A lone tryptophan, set in a strand, stands out in a patch otherwise made largely of alanine, valine and glycine. This mostly nonpolar site, which spans strand, helix and loop, belongs to a HAD family hydrolase, and the binder is a nanobody of 118 residues.

Target sequence: MARSSRRALVNAQADGWTCVIVTNGRTIQQETKIRNPGLDRLVQGWVVSEAVGHKKPEPEIFQAAAAAVGLPLPGAWVIGDSPHADIAGADALGLRSVWVTDGRPWTQGSYEPTHTAPDVASAINHAIGTRP

Starting nanobody: QVQLVESGGGLVQAGGSLRLSCAASRSTLSLYVVGWYRQAPGKQRELVADIYIFGRTKYADSVKGRFTIARDNAKNTAYLQMNSLKPEDTAVYYCNARYYASPNDNLWGQGTQVTVSS

A model of the two together, with the target as the first chain:
Amino acid sequence: MARSSRRALVNAQADGWTCVIVTNGRTIQQETKIRNPGLDRLVQGWVVSEAVGHKKPEPEIFQAAAAAVGLPLPGAWVIGDSPHADIAGADALGLRSVWVTDGRPWTQGSYEPTHTAPDVASAINHAIGTRP
Amino acid sequence: QVQLVESGGGLVQAGGSLRLSCAASRSTLSLYVVGWYRQAPGKQRELVADIYIFGRTKYADSVKGRFTIARDNAKNTAYLQMNSLKPEDTAVYYCNARYYASPNDNLWGQGTQVTVSS
Repeated sequence: MARSSRRALVNAQADGWTCVIVTNGRTIQQETKIRNPGLDRLVQGWVVSEAVGHKKPEPEIFQAAAAAVGLPLPGAWVIGDSPHADIAGADALGLRSVWVTDGRPWTQGSYEPTHTAPDVASAINHAIGTRP
Repeated sequence: QVQLVESGGGLVQAGGSLRLSCAASRSTLSLYVVGWYRQAPGKQRELVADIYIFGRTKYADSVKGRFTIARDNAKNTAYLQMNSLKPEDTAVYYCNARYYASPNDNLWGQGTQVTVSS
């Protein structure tokens, strides 16, 4: 995990944000990917589609993320690199979003992110610069 | 049948302490949001405290600073530590557990009486 992404997560927590990982995949595999680099100590929770029974972009997995940490979903930012899984999911729920471009152009016509950023750290820093 | 068993209630003098336990016998509590509720005679059941699966807690204003909710996933048990008890805390206390991914799946205990004498 990049040092800038680690710092952005620390800053988000210091500013009163609750960061939750939402991932599609198998529970054991995804939890290993979270724990091995120490990301479990930098976020306040996570949800995995296998455990929830719903995957991004379905609204249920985003709702489960909020429930897992005890916060309301309205007002949340969705940050992700997948137009379909992350941004379409946020759009369907009326949530703000930051698309992590990694140098790619936006090519979807029927929905769009609230903001774009070149990397995860920039995306997090944009979101925490707004009110929770 | 009820899958949650509360214990630790009883009679205590004002200013005293009690620790309530909520043990699950057939479900793993680690994936449940656990709450304590209380109901005094003639009153509506009210939330006392919640603990979420990643450890965030919420408390009713009337108990903040006096009550602490905790969970021990290894023992499949949640606890409510009640300090500085007041007669107003007299109620039946209920443990509630709701699966975080399906919040309509609520489990309730049968309750434990807490009576605080002046």

Residues are numbered sequentially along each chain, without an antibody numbering scheme. All structures and changes in binding described here come from computation, and none from experiment.

Initially, the nanobody's CDR2 reaches from the target's W46 to the loop around G70, while its CDR3 lies near the target's V47, A51 and V52. Both meet the target's helical A68. Each step is compared with the parent, the best design up to that point.

## Step 1: Position 53

Swapping I to L at position 53, in CDR2, is predicted to boost binding greatly, and the variant becomes the parent. Both residues rest against the target's A68 and form a backbone-to-backbone hydrogen bond with it. The contacts do not explain the gain, though leucine, which branches farther from the backbone, may fit more comfortably.

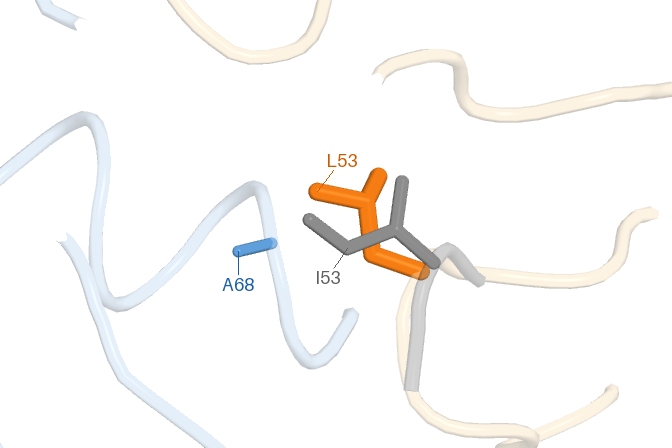
I to L at position 53 beside the target's A68, with the old side chain gray, the new one orange and the target's residues blue. The close-ups each come from a single predicted structure, whose polar contacts are dashed; the text goes by what most predictions agree on, which may be fewer bonds.

## Step 2: Positions 99, 100 and 101

With three CDR3 swaps, Y to T at position 99, Y to F at 100 and A to G at 101, the modelled interaction gets much weaker. In the parent, Y99 hydrogen-bonds to the backbone of the target's A51, Y100 lies against V47, V52, A64 and A68, and A101 touches V52. The variant cannot be placed reliably, so no single swap can be blamed. The parent stays.

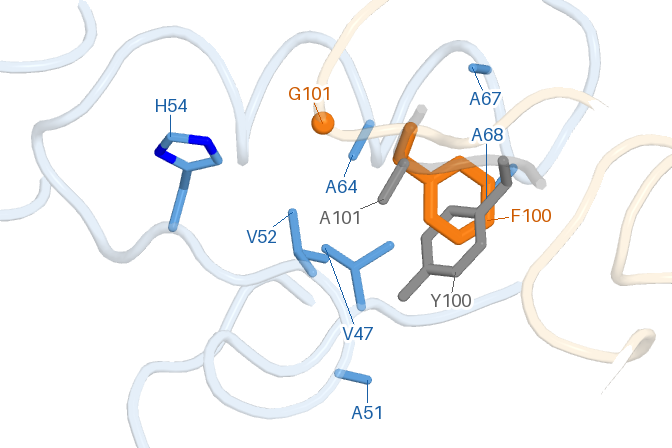
Y to F at position 100 and A to G at 101, with target residues including V47, V52, A64 and A68.

## Step 3: Positions 52, 100 and 101

Combining Y to T at position 52, Y to F at 100 and A to G at 101 is predicted to impair binding severely. The parent's Y52, in CDR2, covers the target's V69 and G70. Each swap removes atoms from a contacting residue, which may be why no dependable binding arrangement emerges. None is kept.

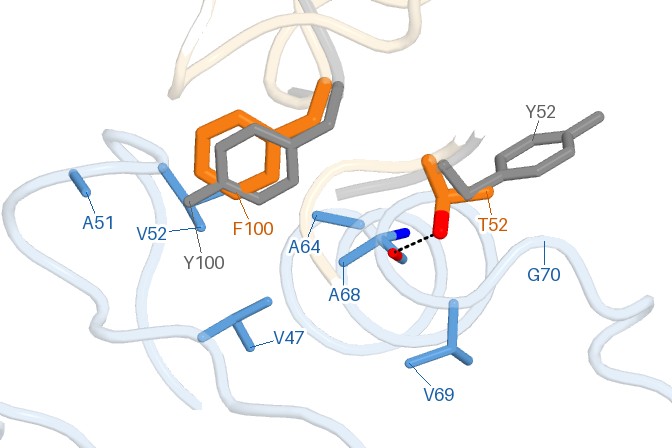
Y to T at position 52 and Y to F at 100, near the target's V47, V52, A68, V69 and G70.

## Step 4: Positions 52, 99 and 104

Y to G at position 52, Y to N at 99 and N to R at 104 are together predicted to diminish binding sharply. They remove the rings beside the target's V69 and A51, and add a charge at a CDR3 position that had no stable contact. The variant's placement is uncertain, and it is discarded.

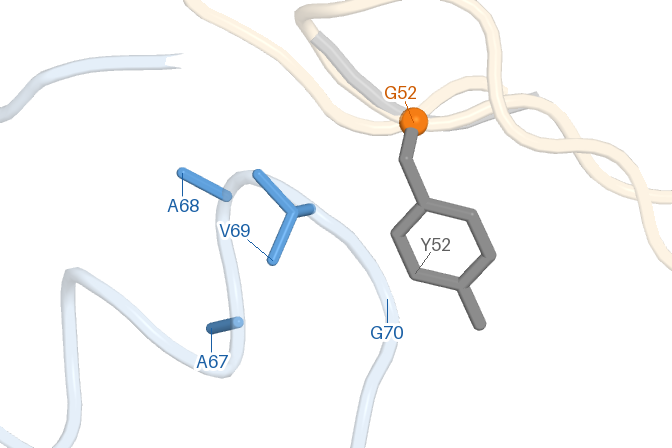
Y to G at position 52, laid onto the earlier design's pose, beside the target's A67 to G70.

## Step 5: Position 33

The modelled interaction gets stronger with V to I at position 33, in CDR1. Valine only grazes the target's helical A67, whereas isoleucine, one carbon larger, settles against it. The extra reach probably closes a small nonpolar gap, and I33 is carried forward.

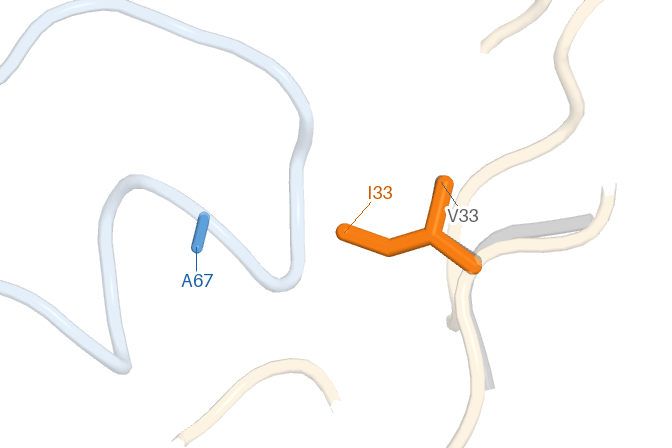
V to I at position 33, next to the target's A67.

## Step 6: Positions 52, 100 and 101 with I33

On the new parent, Y to T at position 52, Y to F at 100 and A to G at 101 are again predicted to impair binding heavily. The complex remains poorly defined, so I33 apparently cannot offset trimming the side chains that face the target's V69 and V52. The parent is unchanged.

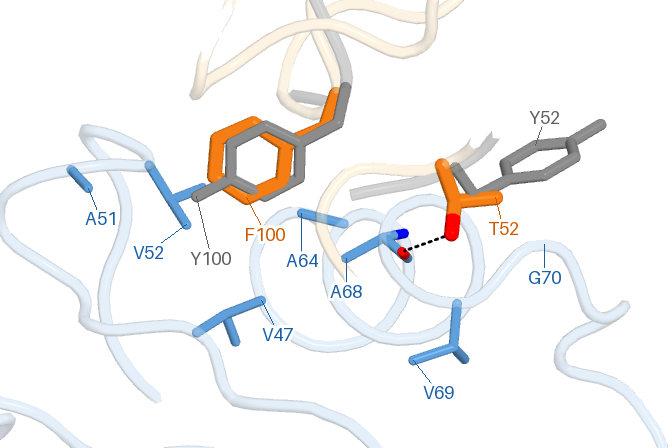
Y to T at position 52 and Y to F at 100, with target residues including V47, A64, A68 and V69.

## Step 7: Positions 33, 52 and 54

When I to V at position 33 accompanies Y to H at 52 and F to G at 54, the modelled interaction gets far weaker. The parent's F54, in CDR2, spreads across the target's Q44, G45, W46 and A68, which glycine cannot do. The other swaps shorten the reach toward A67 and put a smaller, more polar ring at the position facing V69. With no trustworthy structure, their shares are unknown, and all are dropped.

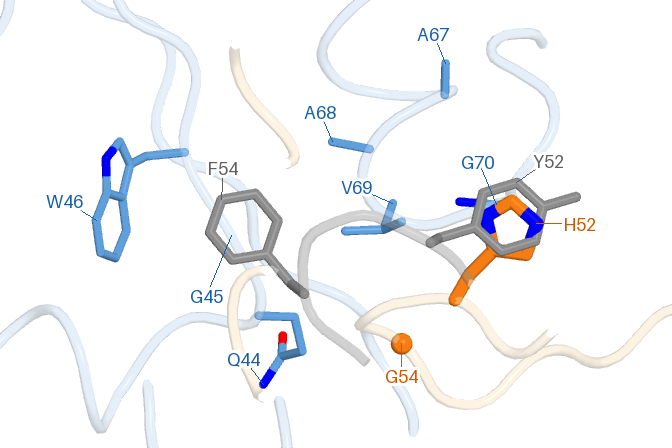
Y to H at position 52 and F to G at 54, near the target's Q44 to W46 and A67 to G70.

## Step 8: Positions 54, 58 and 101

A large predicted loss of binding follows F to K at position 54, K to L at 58 and A to F at 101. These swaps put a charge in place of the ring beside the target's W46, remove the amine that hydrogen-bonds to its G70 backbone, and add bulk near its V52. Any could contribute, and the variant's position on the target is unresolved. The parent stands.

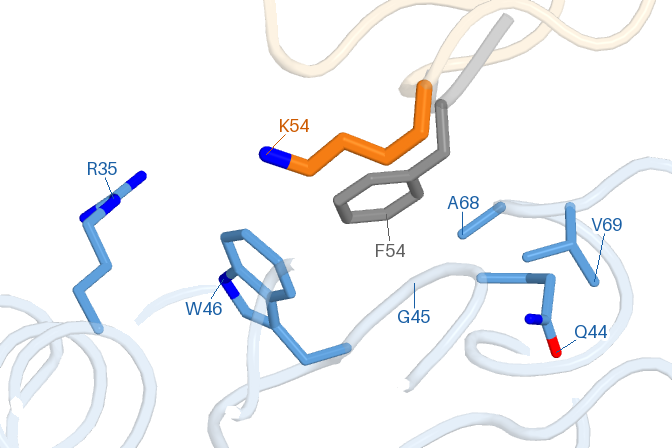
F to K at position 54, laid onto the earlier design's pose, with target residues including Q44, G45, W46 and A68.

## Step 9: Position 53

L to M at position 53 is predicted to diminish binding greatly, so leucine stays. Methionine keeps both the backbone hydrogen bond and the nonpolar contact with the target's A68, leaving the loss unexplained. Since isoleucine also trails leucine, precise shape seems to matter more than hydrophobicity alone.

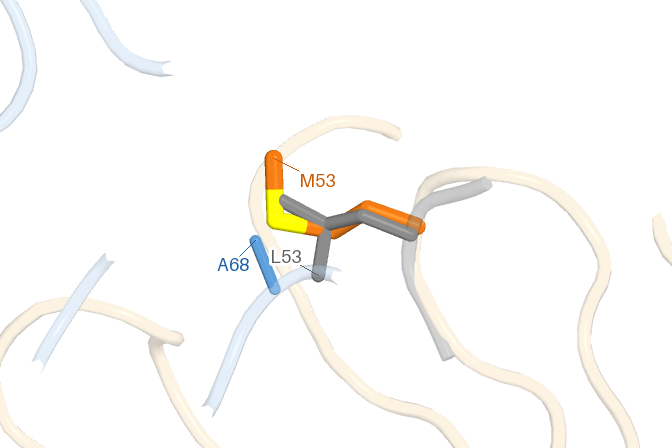
L to M at position 53, beside the target's A68.

## Step 10: Position 52

By itself, Y to G at position 52 makes the modelled interaction much weaker and is rejected. No side chain remains to cover the target's V69 and G70, and the nanobody cannot be positioned with confidence. The ring probably helps anchor CDR2, although glycine's flexibility could also unsettle the loop.

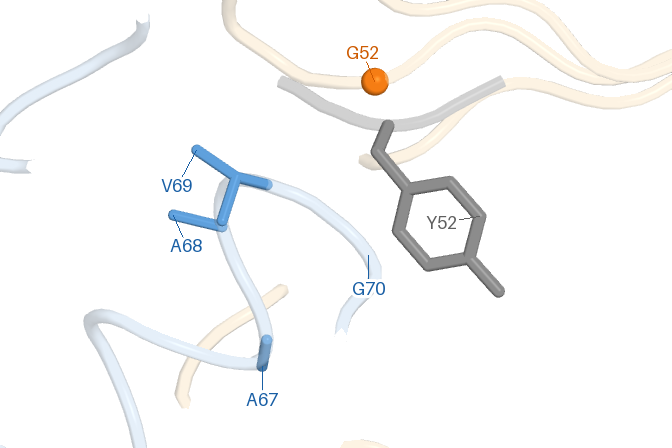
Y to G at position 52, facing the target's A67 to G70.

## Step 11: Position 54

Swapping F to L at position 54 is predicted to impair binding severely, and F54 is retained. Leucine is also nonpolar, yet the complex becomes uncertain. A flat ring probably suits the target's Q44 to W46 stretch, where G45 has no side chain, better than a branched group does.

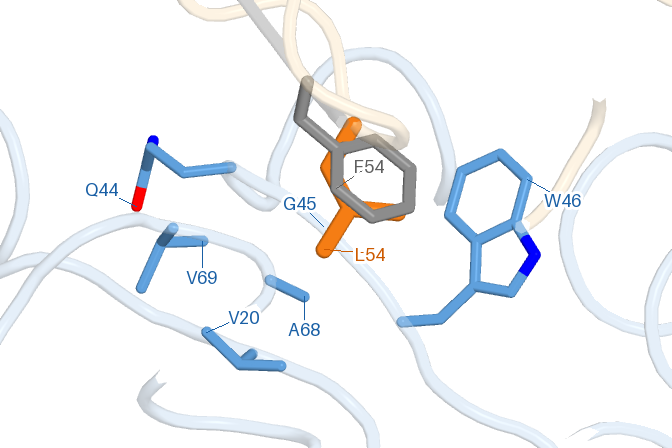
F to L at position 54, with target residues including Q44, G45, W46 and A68.

## Step 12: Position 101

A to V at position 101 is predicted to improve binding, giving a new parent. Like alanine, valine meets the target's V52, and its additional methyl groups plausibly make a snugger fit. The gain comes despite the loss of the hydrogen bond from the nanobody's Y99 to the target's A51 backbone, suggesting that this bond is dispensable.

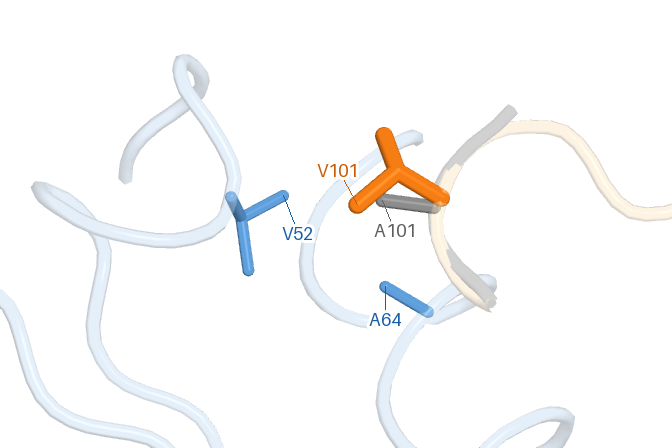
A to V at position 101, near the target's V52 and A64.

## Step 13: Position 54

The modelled interaction gets much weaker with Y in place of F at position 54. Tyrosine still touches the target's Q44, G45 and A68, but exchanges nonpolar contact with W46 for a hydrogen bond to its backbone. The nanobody's Y100 also loses the target's V47. Accommodating the hydroxyl may shift the interface at a cost the new bond cannot repay. The parent keeps F54.

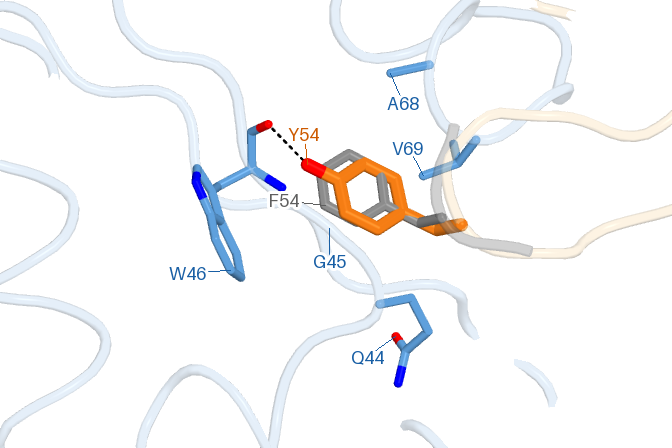
F to Y at position 54, beside the target's Q44 to W46, A68 and V69.

## Step 14: Positions 31, 52 and 99

Together, L to G at position 31, Y to F at 52 and Y to H at 99 are predicted to boost binding, and all are adopted. The nanobody's F52 covers the target's V69 and G70 as tyrosine did, so the hydroxyl appears unnecessary. Position 31, in CDR1, has no lasting contact before or after, and H99 gives up tyrosine's faint touch on the target's A51. These contacts neither explain the gain nor assign it to one swap.

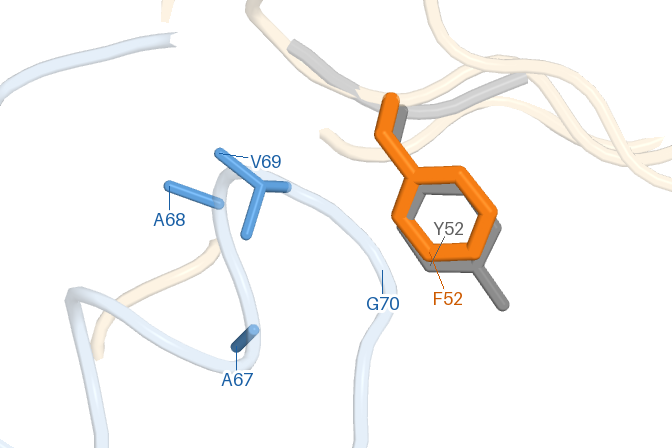
Y to F at position 52, against the target's A67 to G70.

## Step 15: Position 101

V to F at position 101 is predicted to diminish binding substantially, and valine is kept. The ring reaches the target's A51 as well as V52, but the nanobody's I33 loses hold of the target's A67. The extra bulk may push the nanobody out of its closest fit.

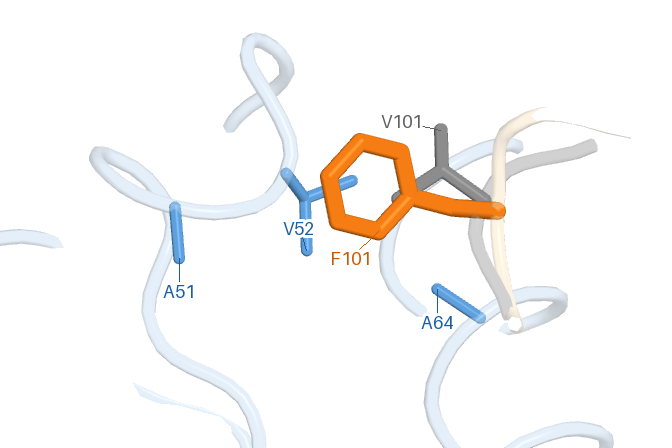
V to F at position 101, near the target's A51, V52 and A64.

## What the predictions favor

The best design comes from step 14 and carries G31, I33, F52, L53, H99 and V101. Its interface is modelled with confidence, and it is predicted to bind far better than the starting nanobody.

Final nanobody: QVQLVESGGGLVQAGGSLRLSCAASRSTLSGYIVGWYRQAPGKQRELVADIFLFGRTKYADSVKGRFTIARDNAKNTAYLQMNSLKPEDTAVYYCNARHYVSPNDNLWGQGTQVTVSS

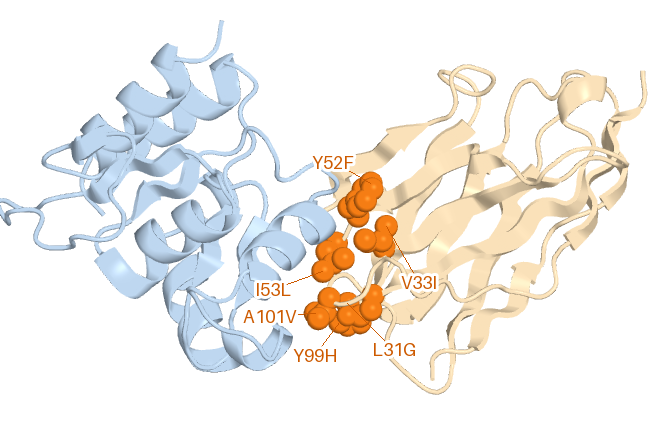
The whole final complex, with the target pale blue, the nanobody pale orange and side chains that differ from the start as orange spheres.

The predictions favor closely fitted nonpolar side chains, with CDR2 carrying much of the interface. The nanobody needs phenylalanine at 54 against the target's Q44 to W46 stretch, leucine at 53 against A68, and a ring, phenylalanine or tyrosine, at 52 over V69 and G70. Modest enlargements help elsewhere, with isoleucine at 33 meeting the target's A67 and valine at 101 meeting its V52.

The nanobody's Y100 bridges the target's V47, V52, A64 and A68, while its R56 and K58 hydrogen-bond to the target's G70 backbone and R56 also lies against L71. These are sensible to keep, although none was changed alone.

The swaps to avoid are glycine at 52, methionine at 53, leucine or tyrosine at 54, phenylalanine at 101, and combinations that trim several contacting side chains at once. At this site, the predictions do not reward an added hydrogen bond or a larger ring that comes at the expense of existing nonpolar contacts.